Q: The target is a t-SNARE coiled-coil homology domain-containing protein from Araneus ventricosus.

Target sequence: MSVDETIDRNRRNRGVVTAAVTNVIKSVEAEFAKEVSDIEVLQDKLNILVKRETDLQTLDETINGQIKLVELEKEVEHELEYGDSIIRCKGKIRRFIDKQRCSNVNAAVITRQINNKKIA

Starting minibinder: SEVEEAEDAVRDALIRRLERYIDEVIESGDEDDADDLKDQVEFLRKKRARLRVLLARAKAKEAQ

Folding the sequences together gives this model.
Amino acid sequence: MSVDETIDRNRRNRGVVTAAVTNVIKSVEAEFAKEVSDIEVLQDKLNILVKRETDLQTLDETINGQIKLVELEKEVEHELEYGDSIIRCKGKIRRFIDKQRCSNVNAAVITRQINNKKIA
Amino acid sequence: SEVEEAEDAVRDALIRRLERYIDEVIESGDEDDADDLKDQVEFLRKKRARLRVLLARAKAKEAQ
Repeated sequence: MSVDETIDRNRRNRGVVTAAVTNVIKSVEAEFAKEVSDIEVLQDKLNILVKRETDLQTLDETINGQIKLVELEKEVEHELEYGDSIIRCKGKIRRFIDKQRCSNVNAAVITRQINNKKIA
Repeated sequence: SEVEEAEDAVRDALIRRLERYIDEVIESGDEDDADDLKDQVEFLRKKRARLRVLLARAKAKEAQ
């Protein structure tokens, strides 16, 4: 297999992964658009994003080492766009999950404070 | 030799652009998104490190 054929295959493989990432990001946005978002669904999507991010990093490193120098700048710019999109989406999910956990902890703390006053 | 120097200059210019972008991301970072900022900077630093490896390989090959 020629060097050009190997690069084309790696780019096609990355295209499949980036399409899957785009679809997951859209499904995360759709879940947040619901009146009540399902935390378990969002956790599953977060896990998928983390795996796809790792896959993309490996593919990007391989492709960057194979392509012509004139193409490298455009390639890196494309990689930064996807990297930023993934980071923003993961952050949104994590903040939502943390907010739900914080609300539950605060309710438990208030209940314990009320019970402590009854004992005293 | 001139071609090799020009290619190395292009690689070095790309590294410097990325360094500038990292500085801009840090300067413009929103405190409410501190974890996102940390992840973004780490991602960018990994990209910079990879580009530096590619440049070092090119320079080593030129010395042969």

A: The structures and the effects of every substitution are computed predictions, not measurements.

Q: The first trial is Arg11→Lys + Leu14→Gln + Leu44→Phe. The binder's Arg11 rests on target Leu69, Leu14 on Leu72 and Glu73, and Leu44 on Leu80. Does this bring about stronger binding?

A: No, predicted binding weakens, and the variant cannot be placed reliably on the target. Polar glutamine may suit Leu72 poorly, but the three effects cannot be separated. The starting sequence remains the working design.

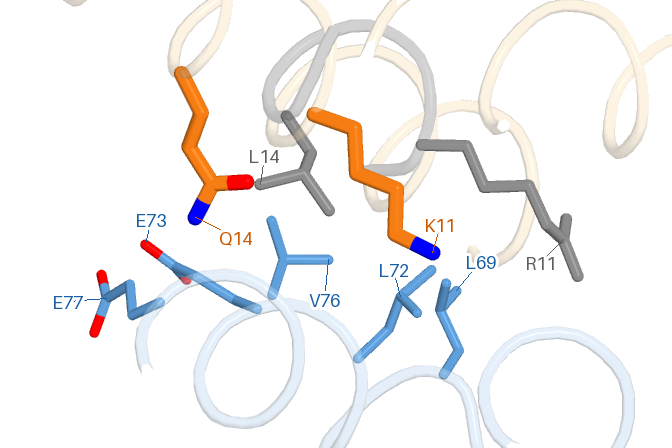
Leu14→Gln and Arg11→Lys laid onto the earlier pose near target Leu69, Leu72 and Glu73, with old side chains gray, new ones orange and target residues blue. In every panel, a dashed line is a polar contact in that particular model; the description keeps to bonds found in a majority of the models.

Q: Binder Arg17 forms salt bridges with target Glu73 and Glu77, Leu18 grazes Leu80, and Phe43 covers Leu80, Gly83 and Ile87. Does Arg17→Lys + Leu18→Ile + Phe43→Val help or hurt?

A: It is predicted to hurt, leaving no dependable pose. Valine may be too short to cover that patch, and both valine and isoleucine favor helices less than the residues they replace.

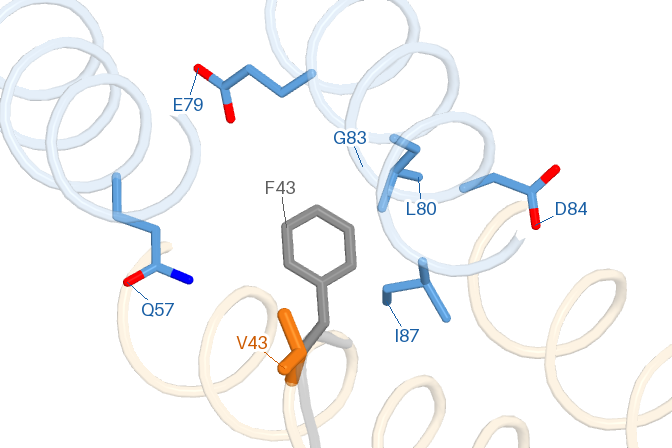
Phe43→Val beside target Leu80, Gly83 and Ile87.

Q: Tell me whether Arg11→Ala alone, at the contact with target Leu69, leaves binding better or worse.

A: Far better, in the prediction. Alanine still touches Leu69. Binder Glu7 and Val10 leave that residue, while Glu7 gains target Val70, Leu51 gains Val76 and Leu54 gains Leu72. Replacing a long, charged side chain with a small, helix-friendly one probably lets the binder settle against this nonpolar surface. This becomes the working design.

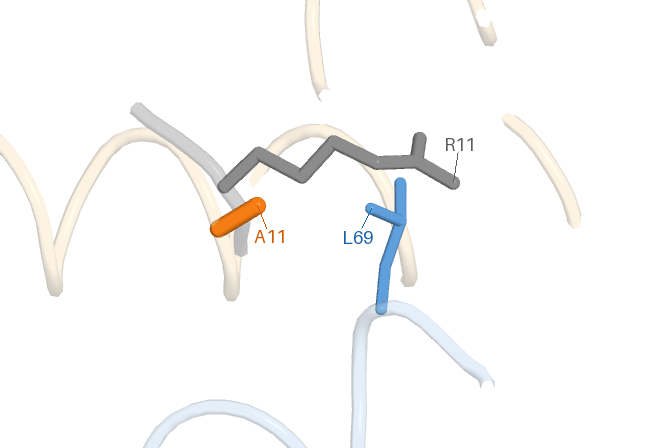
Arg11→Ala next to target Leu69.

Q: Binder Leu51 sits against target Leu72 and Val76. Does Leu51→Tyr strengthen binding?

A: No, modelled binding weakens sharply. Tyrosine keeps both partners and adds a hydrogen bond to target Glu79, but binder Arg17 loses its packing on Glu73, and Leu54 its contact with Gly65. The ring may be too bulky here, costing more than the hydrogen bond returns.

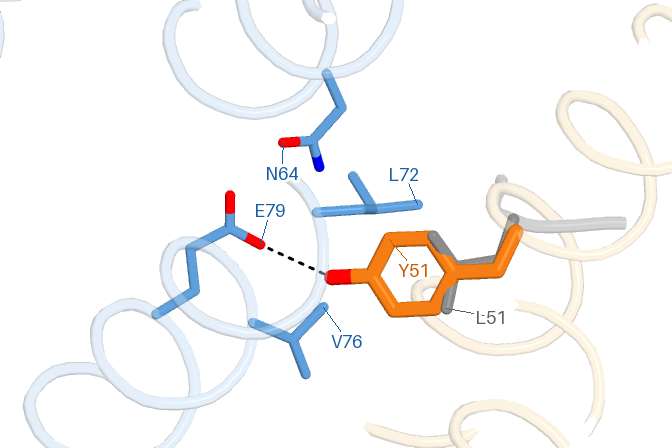
Leu51→Tyr among target Leu72, Val76 and Glu79.

Q: Binder Glu7 lies against target Val70. Does Glu7→Arg help or hurt?

A: It hurts badly, by the prediction. Arginine contacts target Leu69 instead, and binder Ala11 loses that residue. Binder Arg50 also loses its hydrogen bond to the backbone of Glu61, and Leu54 leaves Gly65. As at position 11, a long arginine near Leu69 may keep the binder from seating well.

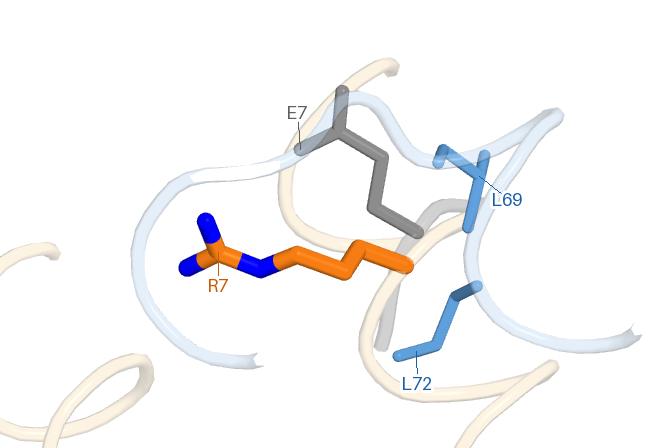
Glu7→Arg near target Leu69 and Leu72, with the old binder laid onto the new pose.

Q: Binder Phe43 covers target Leu80, Gly83 and Ile87, Lys46 brushes Gln57, and Leu51 meets Leu72 and Val76. Is binding better or worse with Phe43→Gln + Lys46→Ser + Leu51→Met?

A: Much worse is predicted, with no trustworthy pose. Putting polar glutamine on a hydrophobic patch is a plausible cause, though the other substitutions may contribute.

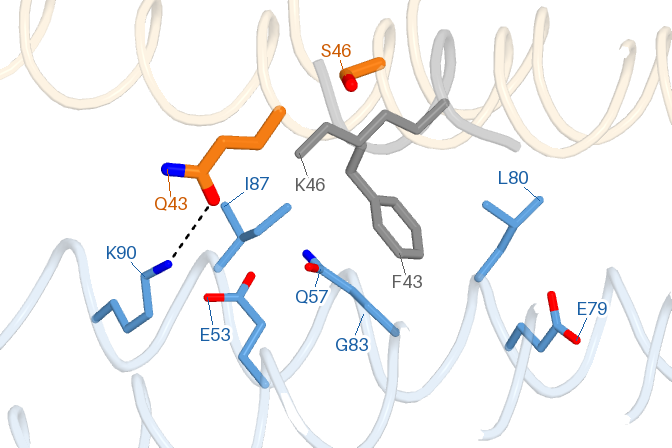
Phe43→Gln and Lys46→Ser near target Gln57, Leu80, Gly83 and Ile87.

Q: Binder Glu7 touches target Val70, Gln40 only skims Asp84 and Ile87, and Leu54 nestles against Asn64, Gly65 and Leu72. Does Glu7→Met + Gln40→Met + Leu54→Tyr give stronger binding?

A: No, expected binding falls steeply, and the binder's placement becomes uncertain. Beside a glycine, position 54 lies close to the target's backbone and may lack room for tyrosine, but this trial doesn't isolate it.

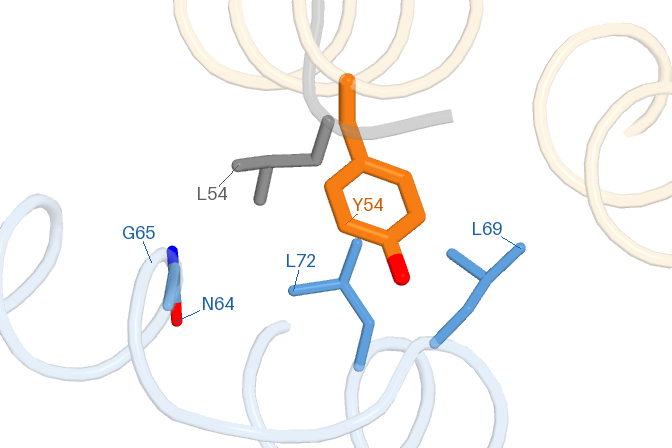
Leu54→Tyr beside target Asn64, Gly65 and Leu72.

Q: Binder Leu14 touches target Leu72 and Glu73, Phe43 covers Leu80, Gly83 and Ile87, and Arg50 rests on Glu61 and hydrogen-bonds to its backbone. Does Leu14→Phe + Phe43→Leu + Arg50→Phe help or hurt?

A: It helps, according to the prediction. Phe14 lies on target Glu73 and Val76, Leu43 covers the same patch as before, and Phe50 stays on Glu61 without the hydrogen bond. Binder Val10 gains Val70 and Lys47 gains Val76, while Ala11 loses Leu69 and Arg17 keeps only its salt bridge to Glu73.

Improved nonpolar fit may outweigh the lost polar contacts, though no single substitution can take the credit. All three are carried into the working design.

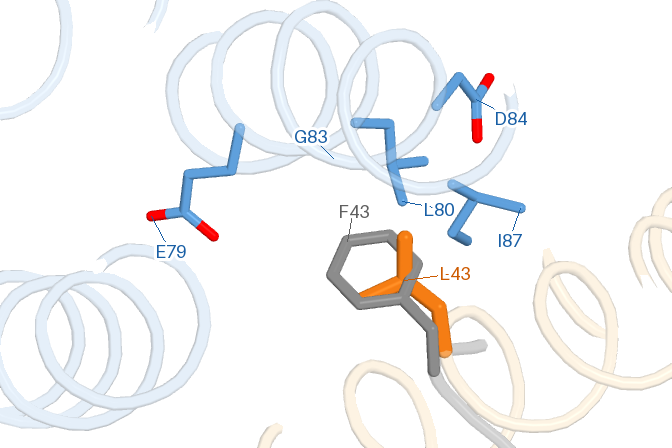
Phe43→Leu against target Leu80, Gly83 and Ile87.

Q: Tell me whether Leu51→Ser, at the contact with target Leu72 and Val76, leaves binding better or worse.

A: Far worse, as modelled. Serine makes no lasting contact with the target, and the binder adopts a different pose. Together with the tyrosine result, this suggests the site needs a medium-sized hydrophobic side chain.

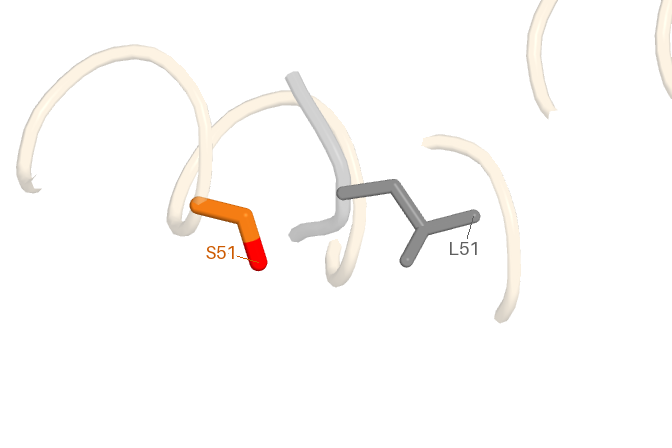
Leu51→Ser with the old binder laid onto the new pose and no target residue close enough to draw.

Q: Binder Asp33, in the loop, pairs with target Arg95, Asp35 has no regular partner, and Leu51 meets Leu72 and Val76. Does Asp33→Pro + Asp35→Arg + Leu51→Ser strengthen binding?

A: No, predicted binding is much weaker. The pose changes, and none of the new residues holds a contact with the target. Leu51→Ser does similar damage alone, so this says little about the other two.

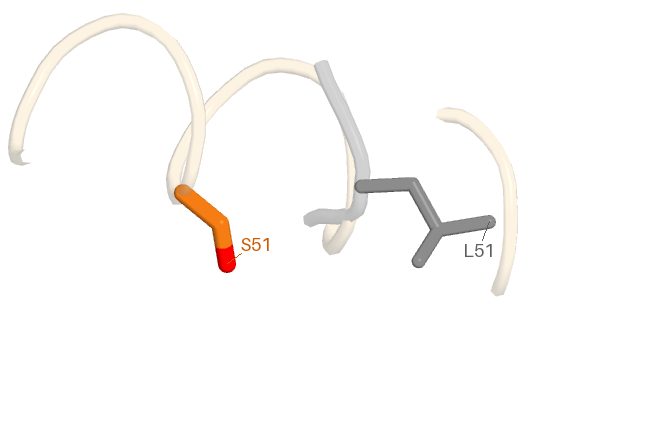
Leu51→Ser, with the old binder overlaid on the new pose and no target residue within drawing range.

Q: Binder Ala58 rests on target Leu69. Does Ala58→Ser help or hurt?

A: Neither, in the prediction. Serine only brushes Leu69, while binder Phe50 picks up Asn64. This peripheral position seems to tolerate a small polar group. The working design keeps alanine.

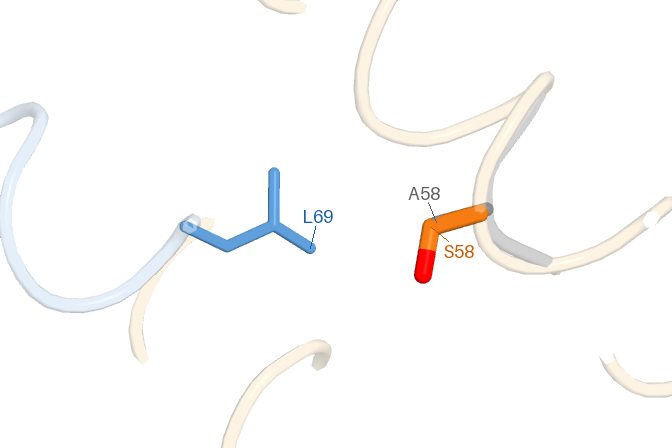
Ala58→Ser next to target Leu69.

Q: Binder Asp8 grazes target Leu69, Ser28 has no regular contact, and Gln40 skims Asp84 and Ile87. Is binding better or worse with Asp8→Phe + Ser28→Asn + Gln40→Arg?

A: Neither; computed binding looks about equal. Phe8 settles on Leu69, Asn28 stays clear of the target, and Arg40 forms no salt bridge despite being near Asp84. The added contact brings no evident gain, and none of these is kept.

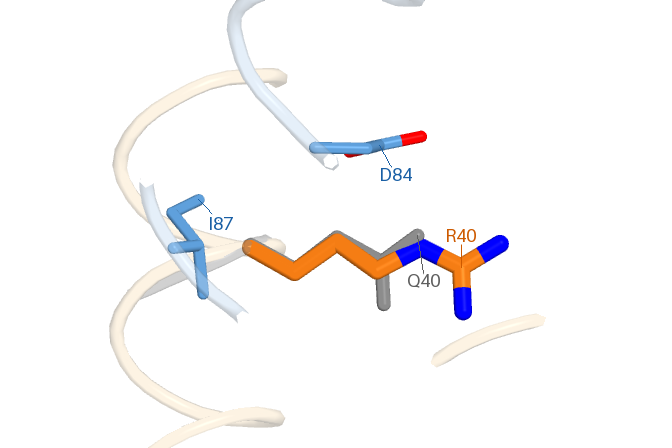
Gln40→Arg near target Asp84 and Ile87.

Q: Binder Arg45 makes no steady contact, Lys46 brushes target Gln57, and Ala58 touches Leu69. Does Arg45→Glu + Lys46→Arg + Ala58→Ser bring stronger binding?

A: No; predicted binding roughly matches the working design, which stays. Arg46 lies against target Gln57 and pairs with Glu61, Glu45 has no partner, and Ser58 grazes Leu69. Binder Ala11 regains Leu69, and Lys47 trades Val76 for Leu80. The new salt bridge may add little because water competes for charges at an interface's edge.

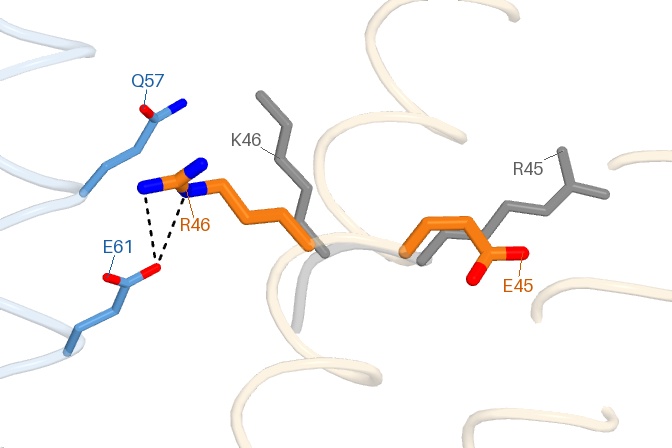
Lys46→Arg and Arg45→Glu, with target Gln57 and Glu61.

Q: Binder Leu44 sits on target Leu80, Leu54 meets Asn64, Gly65 and Leu72, and Leu55 skims Leu69. Does Leu44→Lys + Leu54→Met + Leu55→Arg help or hurt?

A: It is predicted to hurt greatly, and no reliable pose emerges. Placing charges beside target Leu80 and Leu69 probably undermines hydrophobic packing, although the blame can't be assigned to one position.

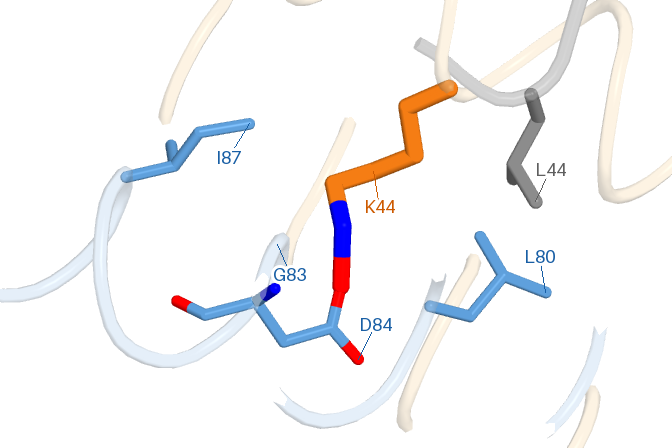
Leu44→Lys near target Leu80, Asp84 and Ile87.

Q: Tell me whether Asp33→Pro alone, replacing the partner of target Arg95, leaves binding better or worse.

A: Neither; modelled binding is about the same. Proline leans against Arg95 in place of the salt bridge. The loop seems to accommodate it, and binder Asp36 may be enough to pair with that arginine. The working design keeps Asp33.

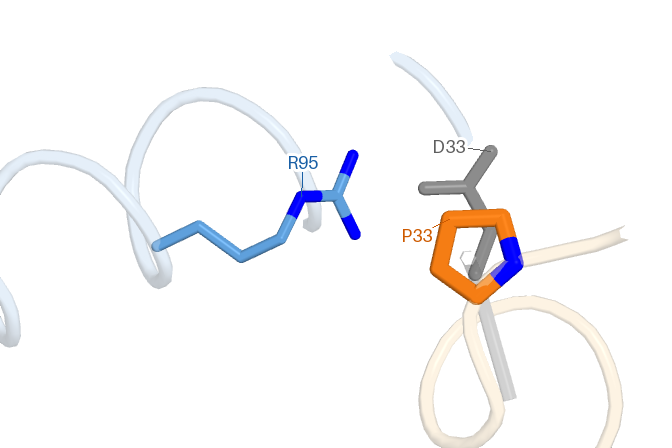
Asp33→Pro beside target Arg95.

Q: Binder Asp39 touches target Ile87 and pairs with Arg94. Does Asp39→Glu strengthen binding?

A: No; expected binding is about level, so it isn't adopted. Glutamate keeps both contacts and reaches target Lys90 for another salt bridge, while binder Ala11 regains Leu69. The longer side chain also nears target Glu53, where repulsion may cancel the gain.

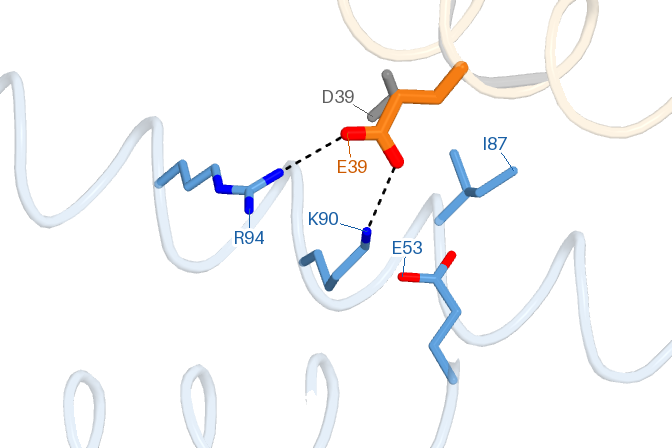
Asp39→Glu among target Glu53, Ile87, Lys90 and Arg94.

Q: Binder Leu44 rests on target Leu80, Lys47 pairs with Asp60 and Glu79 and touches Val76, and Phe50 lies on Glu61. Does Leu44→Tyr + Lys47→Tyr + Phe50→Tyr help or hurt?

A: It hurts severely in the prediction, leaving the pose unresolved. Tyrosine cannot replace lysine's positive charge between the target's acidic residues, and the added rings may crowd the interface. Either could explain the loss.

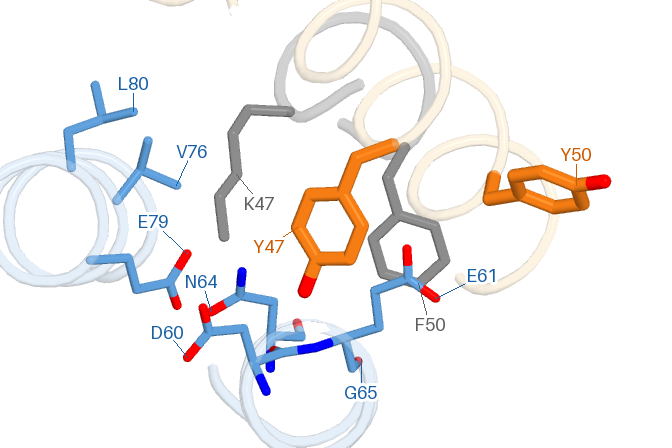
Phe50→Tyr and Lys47→Tyr laid onto the earlier pose near target Asp60, Glu61, Val76 and Glu79.

Q: Binder Arg17 forms a salt bridge with target Glu73. Is binding better or worse with Arg17→Lys alone?

A: Neither; predicted binding looks about equal, and arginine stays. Lysine pairs with both Glu73 and Glu77, so either positive residue seems to serve. That points toward Leu18→Ile or Phe43→Val in the second trial's loss, though the surrounding design differs.

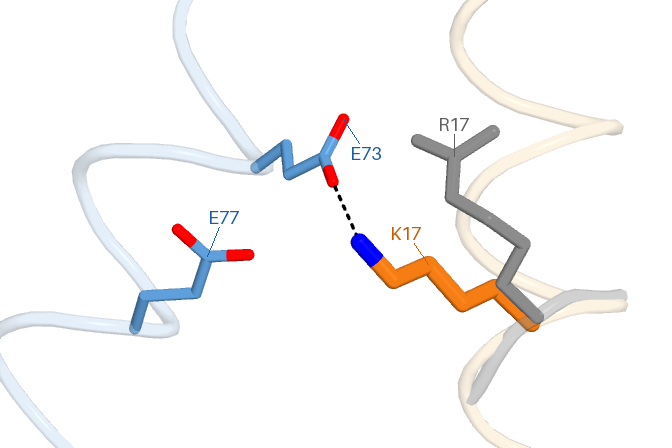
Arg17→Lys facing target Glu73 and Glu77.

Q: Which design is best overall?

A: The one carrying Arg11→Ala + Leu14→Phe + Phe43→Leu + Arg50→Phe. It is predicted to bind far better than the start, with a confidently modelled interface.

Final sequence: SEVEEAEDAVADAFIRRLERYIDEVIESGDEDDADDLKDQVELLRKKRAFLRVLLARAKAKEAQ

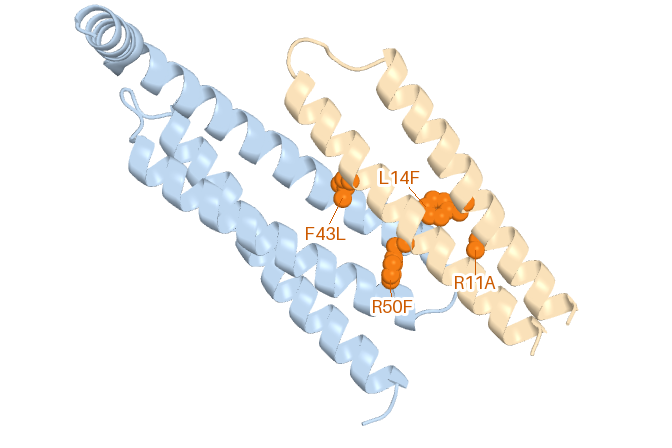
The final complex, with the target pale blue, the binder pale orange and side chains that differ from the start as orange spheres.

Q: What does this target want from a binder?

A: The predictions favor a close nonpolar fit along the target's helical surface from Leu69 to Ile87. The clearest preferences are a small residue at binder position 11, near target Leu69, and leucine at 51, against Leu72 and Val76. Leu43 and Leu44 cover the Leu80 region, and Leu54 fits beside Gly65. Phe14, Leu43 and Phe50 are favored as a set.

Complementary charges line this surface: binder Lys47 meets target Asp60 and Glu79, a positive residue at 17 meets Glu73, and acidic residues at 36 and 39 meet Arg95 and Arg94. Extra salt bridges bring no clear predicted gain, and positions 33 and 58 tolerate the changes tried.

The predictions argue against arginine at binder positions 7 and 11, and against serine or tyrosine at 51. Less certainly, because these changes come in groups, they discourage polar or short side chains at 43, charged or aromatic ones at 44, and tyrosine at 47 or 54.